A minibinder for an IS200-like transposase domain

A cysteine on one of the target's strands lies at the heart of this binding site, with histidines and a valine on the strands nearby and lysine and arginines in the surrounding loops. The target is a bacterial transposase IS200-like domain-containing protein, and the binder is a 64-residue minibinder. The structures and outcomes here all come from computer prediction, with no binding measured.

Target sequence: MREWQSQSHVRWYCKYHIVFVPKYRRRSIYGSLRRQIGGILRELCHQQGVELVEGHAMPDHIHLCLSIPPKYSVANTVGFLKGKSAIRNHRQFLGQKRNFTGLHFWARGYCVSTIGLDEEKIRAYIRDQEVEEQRQEQLRLQGL

Starting binder: MDDFRDYVAVMDVKVRKVASDNPELVELMKELKEAVEKLEEEKAYRLYEEIKEKMKEQYGVSFK

The two are predicted to dock like this:
């Protein structure tokens, strides 16, 4: 039986599986950005009172499992994450400063599915995708 | 049409991840990408909405 709780009073959050991609589906998430984007997104989630339960960064997309308090909208949360991370990505990893090109790092739109109460199944799905993508990337490098 | 191509990209990523063994959705996704390449806008929007509905019904996935 699952019980509701929060970090303060109510122990449950709504959980969502989110996917979004770089503008034009470019493979923009590589090198040090790929290694650090998870920390960036976790910090941004913390600022909003949202929990990043699990995440996976691929060169051409991000997928996340978020626990979002009922009082926050998914759309606003995703917009915040995309907007703030886009600015950070351009300034720290792409050499751009003092302009609005950060607004174009991510494609418009995202997909979302509700993860109900089966958290462990969704977390396993995210981890398995990362393992398989790492295997495919390693095979691709060997075949070069 | 550039913004629409990006919405199609999000859809393609998710269809490949969860519906790759669904021949109907795989074929619809192929048709959508072809319609976008050929600039057949009305056909592309119709296919996008059809896939969107089927993904919600069959996989609980919403595209925003």
């Amino acid at each position: 039986m699952r019980e509701w709780q929060s970090q303060s009073h109510v122990r449950w959050y709504c959980k969502y599986h989110i996917v979004f991609v770089p503008k034009y589906r470019r493979r923009s998430i590589y090198g040090s950005l790929r290694r650090q984007i998870g920390g960036i997104l976790r910090e941004l989630c913390h600022q909003q009172g949202v929990e990043l339960v699990e995440g996976h960064a691929m060169p051409d997309h991000i997928h996340l499992c978020l626990s979002i308090p009922p009082k926050y909208s998914v759309a606003n949360t995703v917009g915040f994450l995309k907007g703030k991370s886009a600015i950070r990505n351009h300034r720290q990893f792409l050499g751009q400063k003092r302009n609005f090109t950060g607004l174009h790092f991510w494609a418009r739109g995202y997909c979302v599915s509700t993860i109900g109460l089966d958290e462990e199944k969704i977390r396993a799905y995210i981890r398995d995708q990362e393992v398989e993508e790492q295997r495919q990337e390693q095979l691709r490098l060997q075949g070069l | 049409m550039d913004d629409f191509r990006d919405y199609v990209a999000v859809m393609d990523v998710k269809v490949r991840k969860v519906a790759s063994d669904n021949p109907e959705l795989v074929e619809l996704m192929k048709e959508l990408k072809e319609a976008v390449e050929k600039l057949e806008e009305e056909k592309a929007y119709r296919l996008y909405e059809e896939i969107k509905e089927k993904m919600k019904e069959q996989y609980g996935v919403s595209f925003k």

At the start, the binder lays its first helix across the site, while a short strand at its end pairs with the target's strand at Tyr110 and Val112. Each step mutates the best design so far and is compared with it.

Is the S62V variant a poorer binder than the starting design? No, it is predicted to be a better one, and the mutation is kept. Binder position 62, in the short strand, makes the same backbone hydrogen bond to target Val112 with either residue. The contacts do not explain the gain, but valine's preference for strands may steady the pairing.

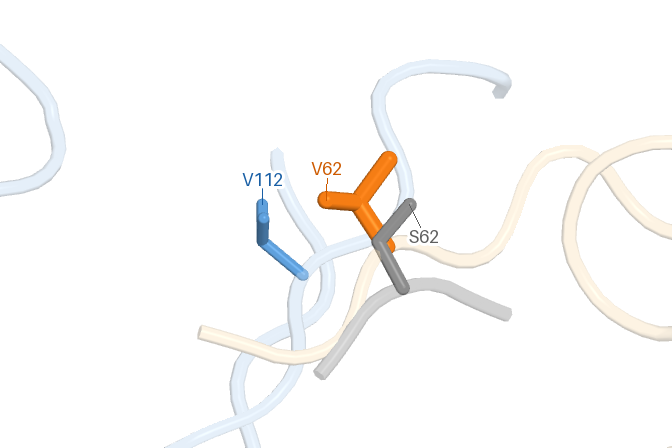
S62V beside target Val112, with the old side chain in gray, the new one in orange and target residues in blue. Dashes in these pictures mark polar contacts in a single prediction; the text counts only contacts that most of the models share.

Can you say whether M29F with K64H raises binding? In the prediction it does, and both are carried forward. Binder position 29, in the second helix, has no steady target contact before or after. At the end of the strand, His64 keeps the backbone hydrogen bond and packing that Lys64 has with target Tyr110. The contacts offer no explanation, and neither mutation can take the credit alone.

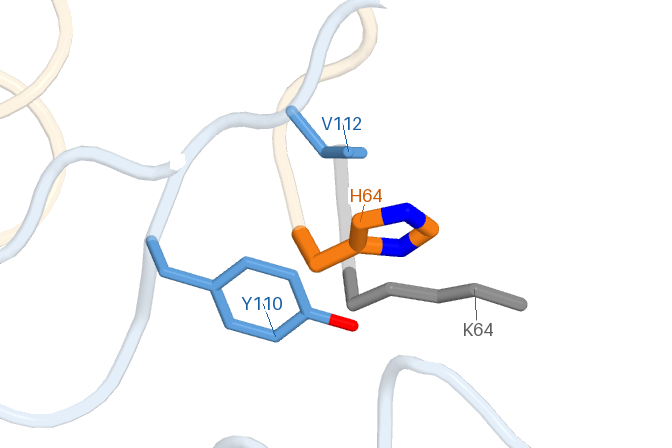
K64H with target Tyr110 and Val112.

What happens to binding when the binder carries K30R? Predicted binding stays about level, so lysine remains. Lys30, in the binder's second helix, rests against target Leu144, whereas arginine finds no steady partner. That contact at the target's tail seems dispensable.

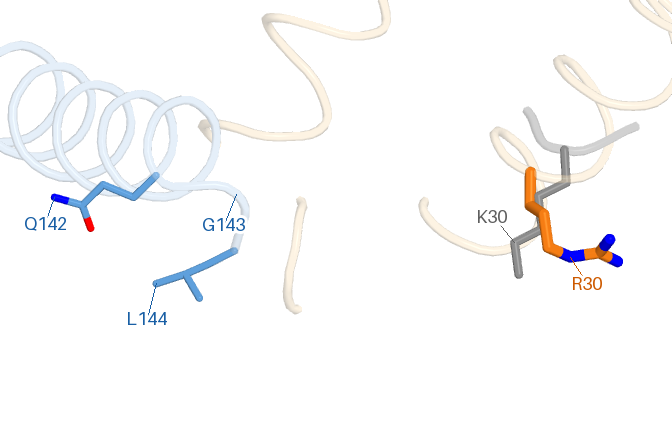
K30R with target Gln142, Gly143 and Leu144.

Does R16N with F63I cost us anything? Yes, a great deal of predicted binding, and the binder can no longer be placed with confidence. Arg16, in its first helix, ordinarily packs against target Gln136 and Leu144, and Phe63, in its strand, covers target Cys111. Smaller side chains could weaken either patch, but this step cannot tell which matters.

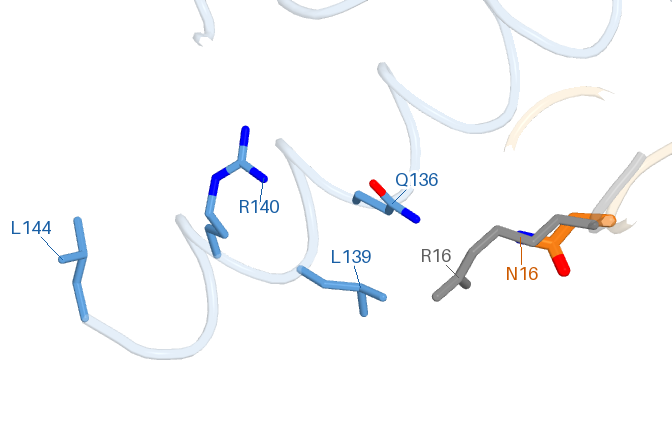
R16N with target Gln136, Leu139, Arg140 and Leu144.

Is V10L with V13W harmful or helpful? Very harmful, according to the model. Both lie in the binder's first helix. Leu10 still meets target Tyr110 and Cys111 but loses valine's contact with Val21. Trp13 adds target Arg25 and His63 to the existing Val19 and His61, while binder Lys14 loses its hydrogen bond to target His17. The extra bulk may keep the helix from seating properly.

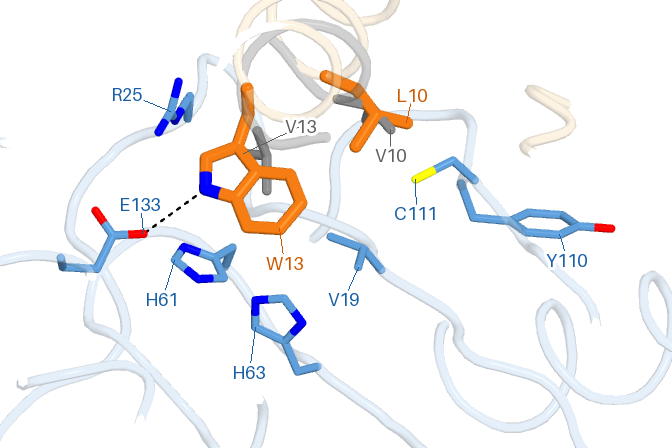
V10L and V13W with target Val19, Arg25, His61, His63, Tyr110 and Cys111.

Would D6E with V10M count as affinity-maturing? No, predicted affinity falls sharply, and the model finds no reliable placement. In the binder's first helix, Asp6 normally forms a salt bridge with target Lys23 and a hydrogen bond to the Tyr24 backbone, while Val10 fits against target Val21, Tyr110 and Cys111. Both variants that enlarge Val10 fare badly, suggesting a tight space, though each carries another mutation.

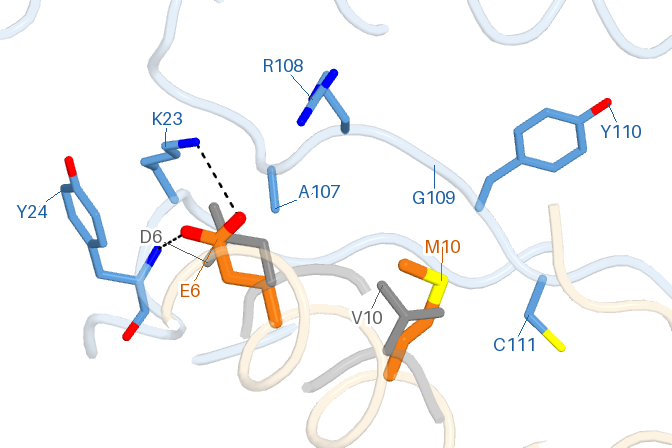
D6E and V10M with target Lys23, Tyr24, Ala107, Tyr110 and Cys111.

Is the V61M variant a poorer binder than the best design so far? No, it is predicted to bind better, and it joins S62V, M29F and K64H. Binder position 61, in the loop before the strand, packs against target Cys111 with either residue. Methionine's longer, flexible, nonpolar side chain may fit that surface more closely.

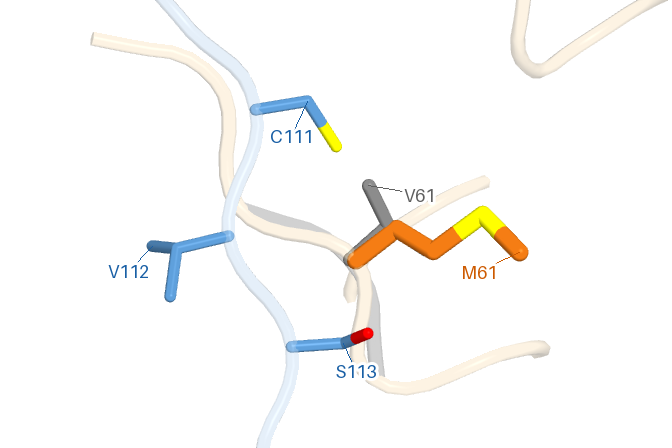
V61M with target Cys111, Val112 and Ser113.

Can you say whether K14A raises binding? It doesn't; predicted binding drops. Lys14, in the binder's first helix, hydrogen-bonds to target His17 and lays its chain against Val19 and Cys111. Alanine only grazes Cys111, and binder Arg16 also loses some of its hold. Lysine probably serves through both its nonpolar stem and its polar tip.

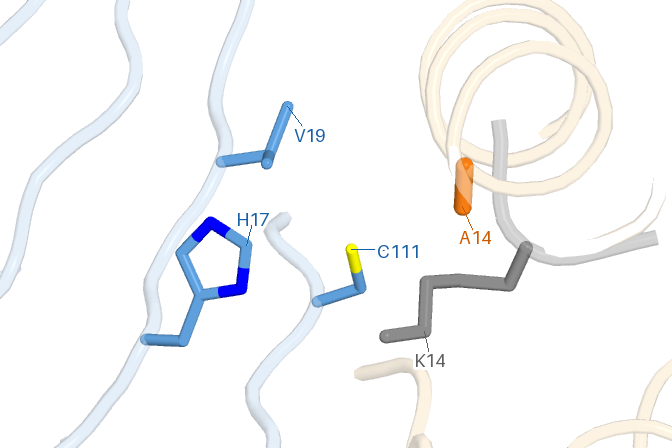
K14A with target His17, Val19 and Cys111.

What happens when the binder carries D12Q and L25I? Predicted binding deteriorates greatly. In the first helix, Asp12's salt bridge with target Arg25 gives way to glutamine hydrogen bonds with Arg25 and the backbone of target Leu144. Binder position 25, in the second helix, has no steady target contact either way. The lost charge pair is a plausible cause, but the two effects are mixed here.

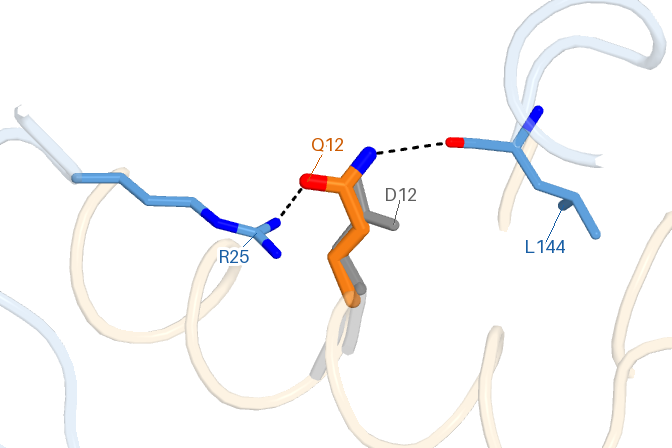
D12Q, in the variant that also carries L25I, with target Arg25 and Leu144.

Does D12Q alone cost us anything? Yes, predicted binding is lost, though less than with the pair. Binder Gln12 hydrogen-bonds to target Arg25 and packs against it and Leu144, yet a neutral amide apparently cannot replace the acid. The comparison suggests that L25I adds harm of its own, perhaps through the binder's internal packing.

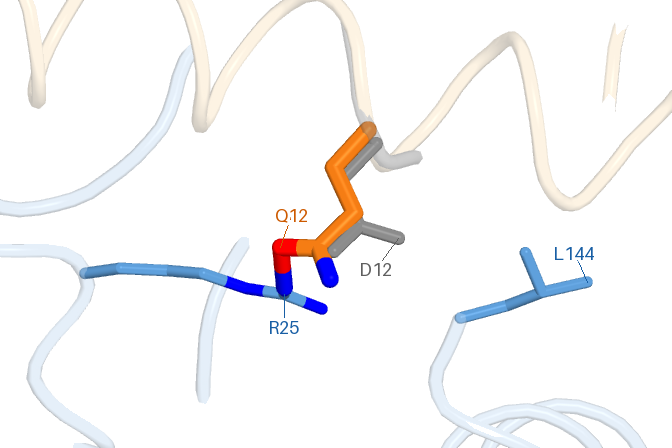
D12Q with target Arg25 and Leu144.

Is K17M with K30R harmful or helpful? Harmful, in the prediction. Binder position 17, in the first helix, trades a hydrogen bond from its backbone to target Arg135 for packing on Tyr125, and neighboring Arg16 loses several contacts. Arg30 gives up the hydrogen bond that Lys30 now makes to the target's Gln142 backbone. Since K30R changed little earlier, K17M is the likelier cause.

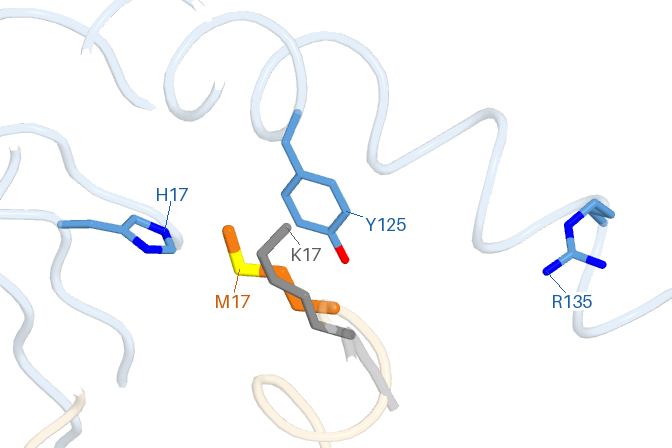
K17M with target His17, Tyr125 and Arg135.

Would K30R alone, on the present design, count as affinity-maturing? No, predicted affinity stays about flat, and Lys30 is retained. The arginine merely brushes target Gln142, Gly143 and Leu144. Losing lysine's hydrogen bond therefore seems cheap, which again points to K17M in the previous step.

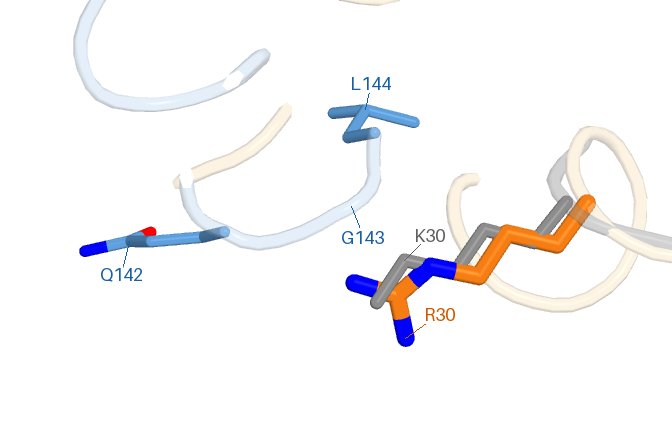
K30R with target Gln142, Gly143 and Leu144.

Is the M61R variant a poorer binder than the best design so far? Yes, it is predicted to be much poorer. Arginine still lies against target Cys111, but binder Asp2 and Asp12 lose their packing on target Tyr24 and Arg25. Valine and methionine both do better here, so this spot probably disfavors a positive charge.

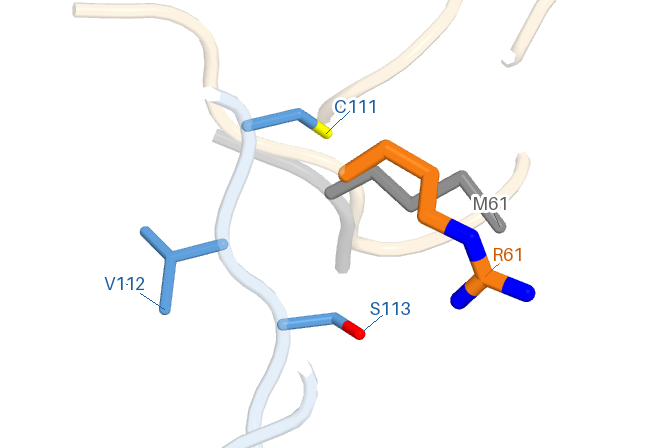
M61R with target Cys111, Val112 and Ser113.

Can you say whether K14Y raises binding? It doesn't; it lowers predicted binding steeply. Binder Tyr14 retains lysine's contacts with target His17, Val19 and Cys111, and adds packing and a backbone hydrogen bond at His17. These contacts do not account for the loss. With alanine also poorer, the position may need a long but slim side chain, or lysine's charge.

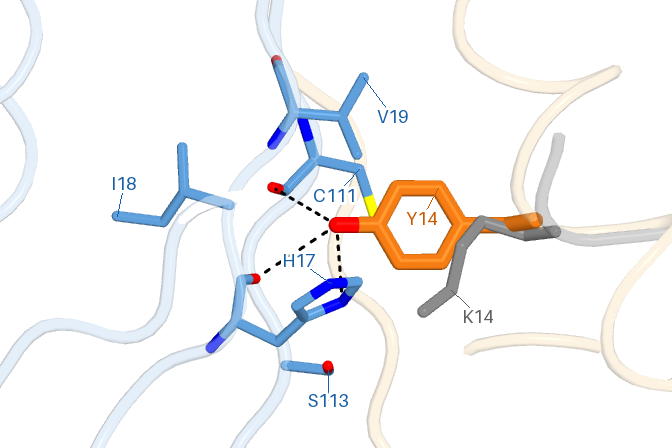
K14Y with target His17, Val19 and Cys111.

What happens when the binder carries D3W and H64I? Binding is expected to deteriorate. Near the start of the first helix, Asp3's salt bridge to target Lys23 disappears, and tryptophan only skims Arg108. Binder Asp6 gains contacts with Arg108 but loses its bond to the target's Tyr24 backbone. Ile64 preserves histidine's contacts with target Tyr110. The missing acid is a reasonable suspect, although neither mutation is tested alone.

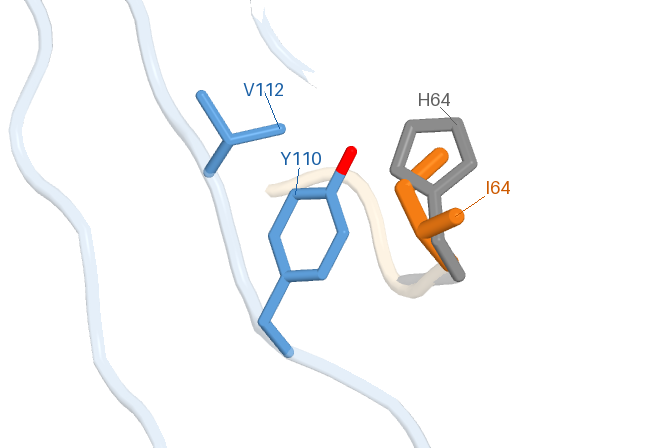
H64I with target Tyr110 and Val112.

Does D2I with K30H cost us anything? Yes, predicted binding falls. Asp2, early in the binder's first helix, rests on target Tyr24, which isoleucine hardly reaches. His30 loses the hydrogen bond to the target's Gln142 backbone. Arginine loses that bond without penalty, so the bond alone is an unlikely explanation, and either mutation could be responsible.

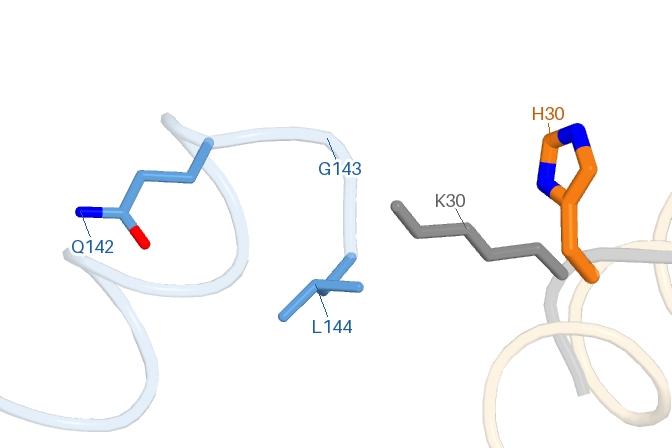
K30H with target Gln142, Gly143 and Leu144.

Is A9K with K30R harmful or helpful? The prediction says harmful. Ala9, in the binder's first helix, sits against target Arg25. Lysine also reaches target Tyr24, but binder Asp12 stops packing on Arg25, and Arg30 again makes only glancing contact. Because K30R alone is neutral, A9K is the probable cause, perhaps by crowding Arg25 with a like charge.

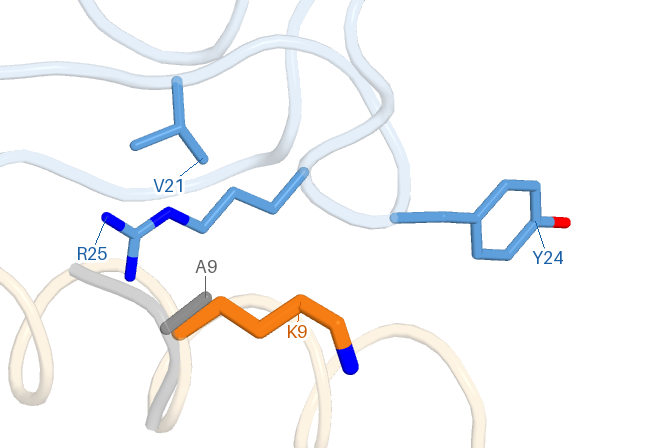
A9K with target Val21, Tyr24 and Arg25.

Would F29K count as affinity-maturing? No, it erodes predicted affinity severely. Binder Phe29 only just reaches target Leu144, and lysine has no steady target contact. Yet binder Asp12, Val13 and Arg16 lose contacts with target Arg25, Val19 and Arg135, respectively. Phenylalanine may support the first helix from within the binder, a job that suits a charged residue poorly.

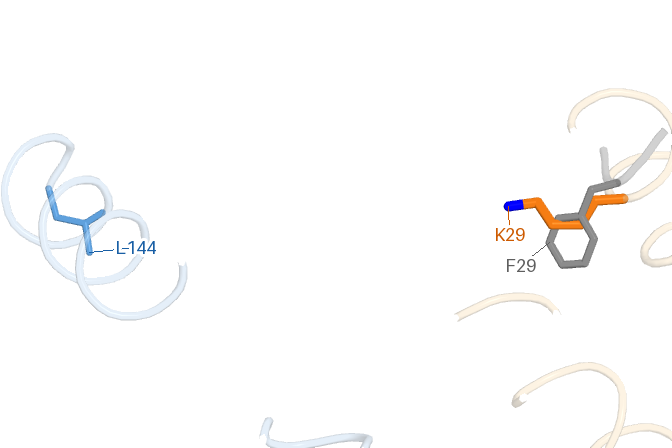
F29K with target Leu144.

Is the D3E variant a poorer binder than the best design so far? No, it is predicted to be about equivalent, and Asp3 stays. The longer acid swaps a salt bridge with target Lys23 for one with target Arg108, against which it also packs. Either basic partner appears to serve.

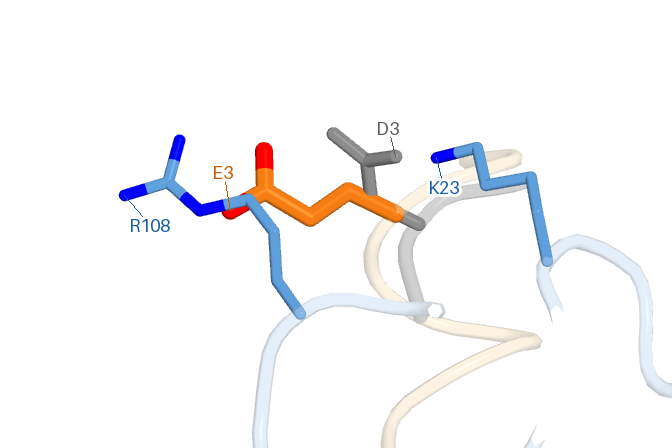
D3E with target Lys23 and Arg108.

The best design overall carries M29F, V61M, S62V and K64H. It is predicted to bind far better than the starting design, with a confidently modelled interface.

Final binder: MDDFRDYVAVMDVKVRKVASDNPELVELFKELKEAVEKLEEEKAYRLYEEIKEKMKEQYGMVFH

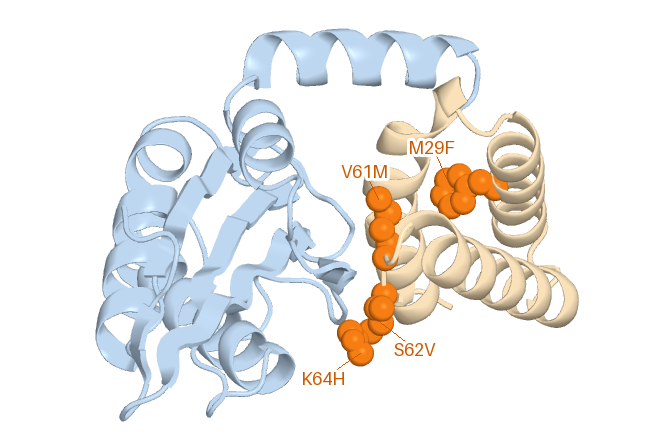
The final complex, with the target in pale blue, the binder in pale orange and the side chains that differ from the start as orange spheres.

The predictions favor a binder that meets the target's basic loops with acids. Binder Asp12 pairs with target Arg25 and Asp6 with Lys23, while position 3 accepts either aspartate or glutamate. A small residue at binder position 9 leaves room for Arg25. In the middle of the first helix, the favored arrangement has compact valines at 10 and 13, Lys14 reaching target His17, and Arg16 and Lys17 by the target helix bearing Arg135. The evidence for positions 6, 10, 13 and 16 comes only from paired mutations.

Around target Cys111, the predictions favor nonpolar cover from binder Met61 and Phe63, with Val62 and His64 pairing along the target's strand. Behind the interface, they favor keeping Phe29 and probably Leu25, while position 30 takes lysine or arginine. They disfavor a positive charge at 29 or 61 and probably at 9, a neutral amide at 12, alanine or tyrosine at 14, and added bulk at 10 and 13 together, even where the new side chain touches more of the target.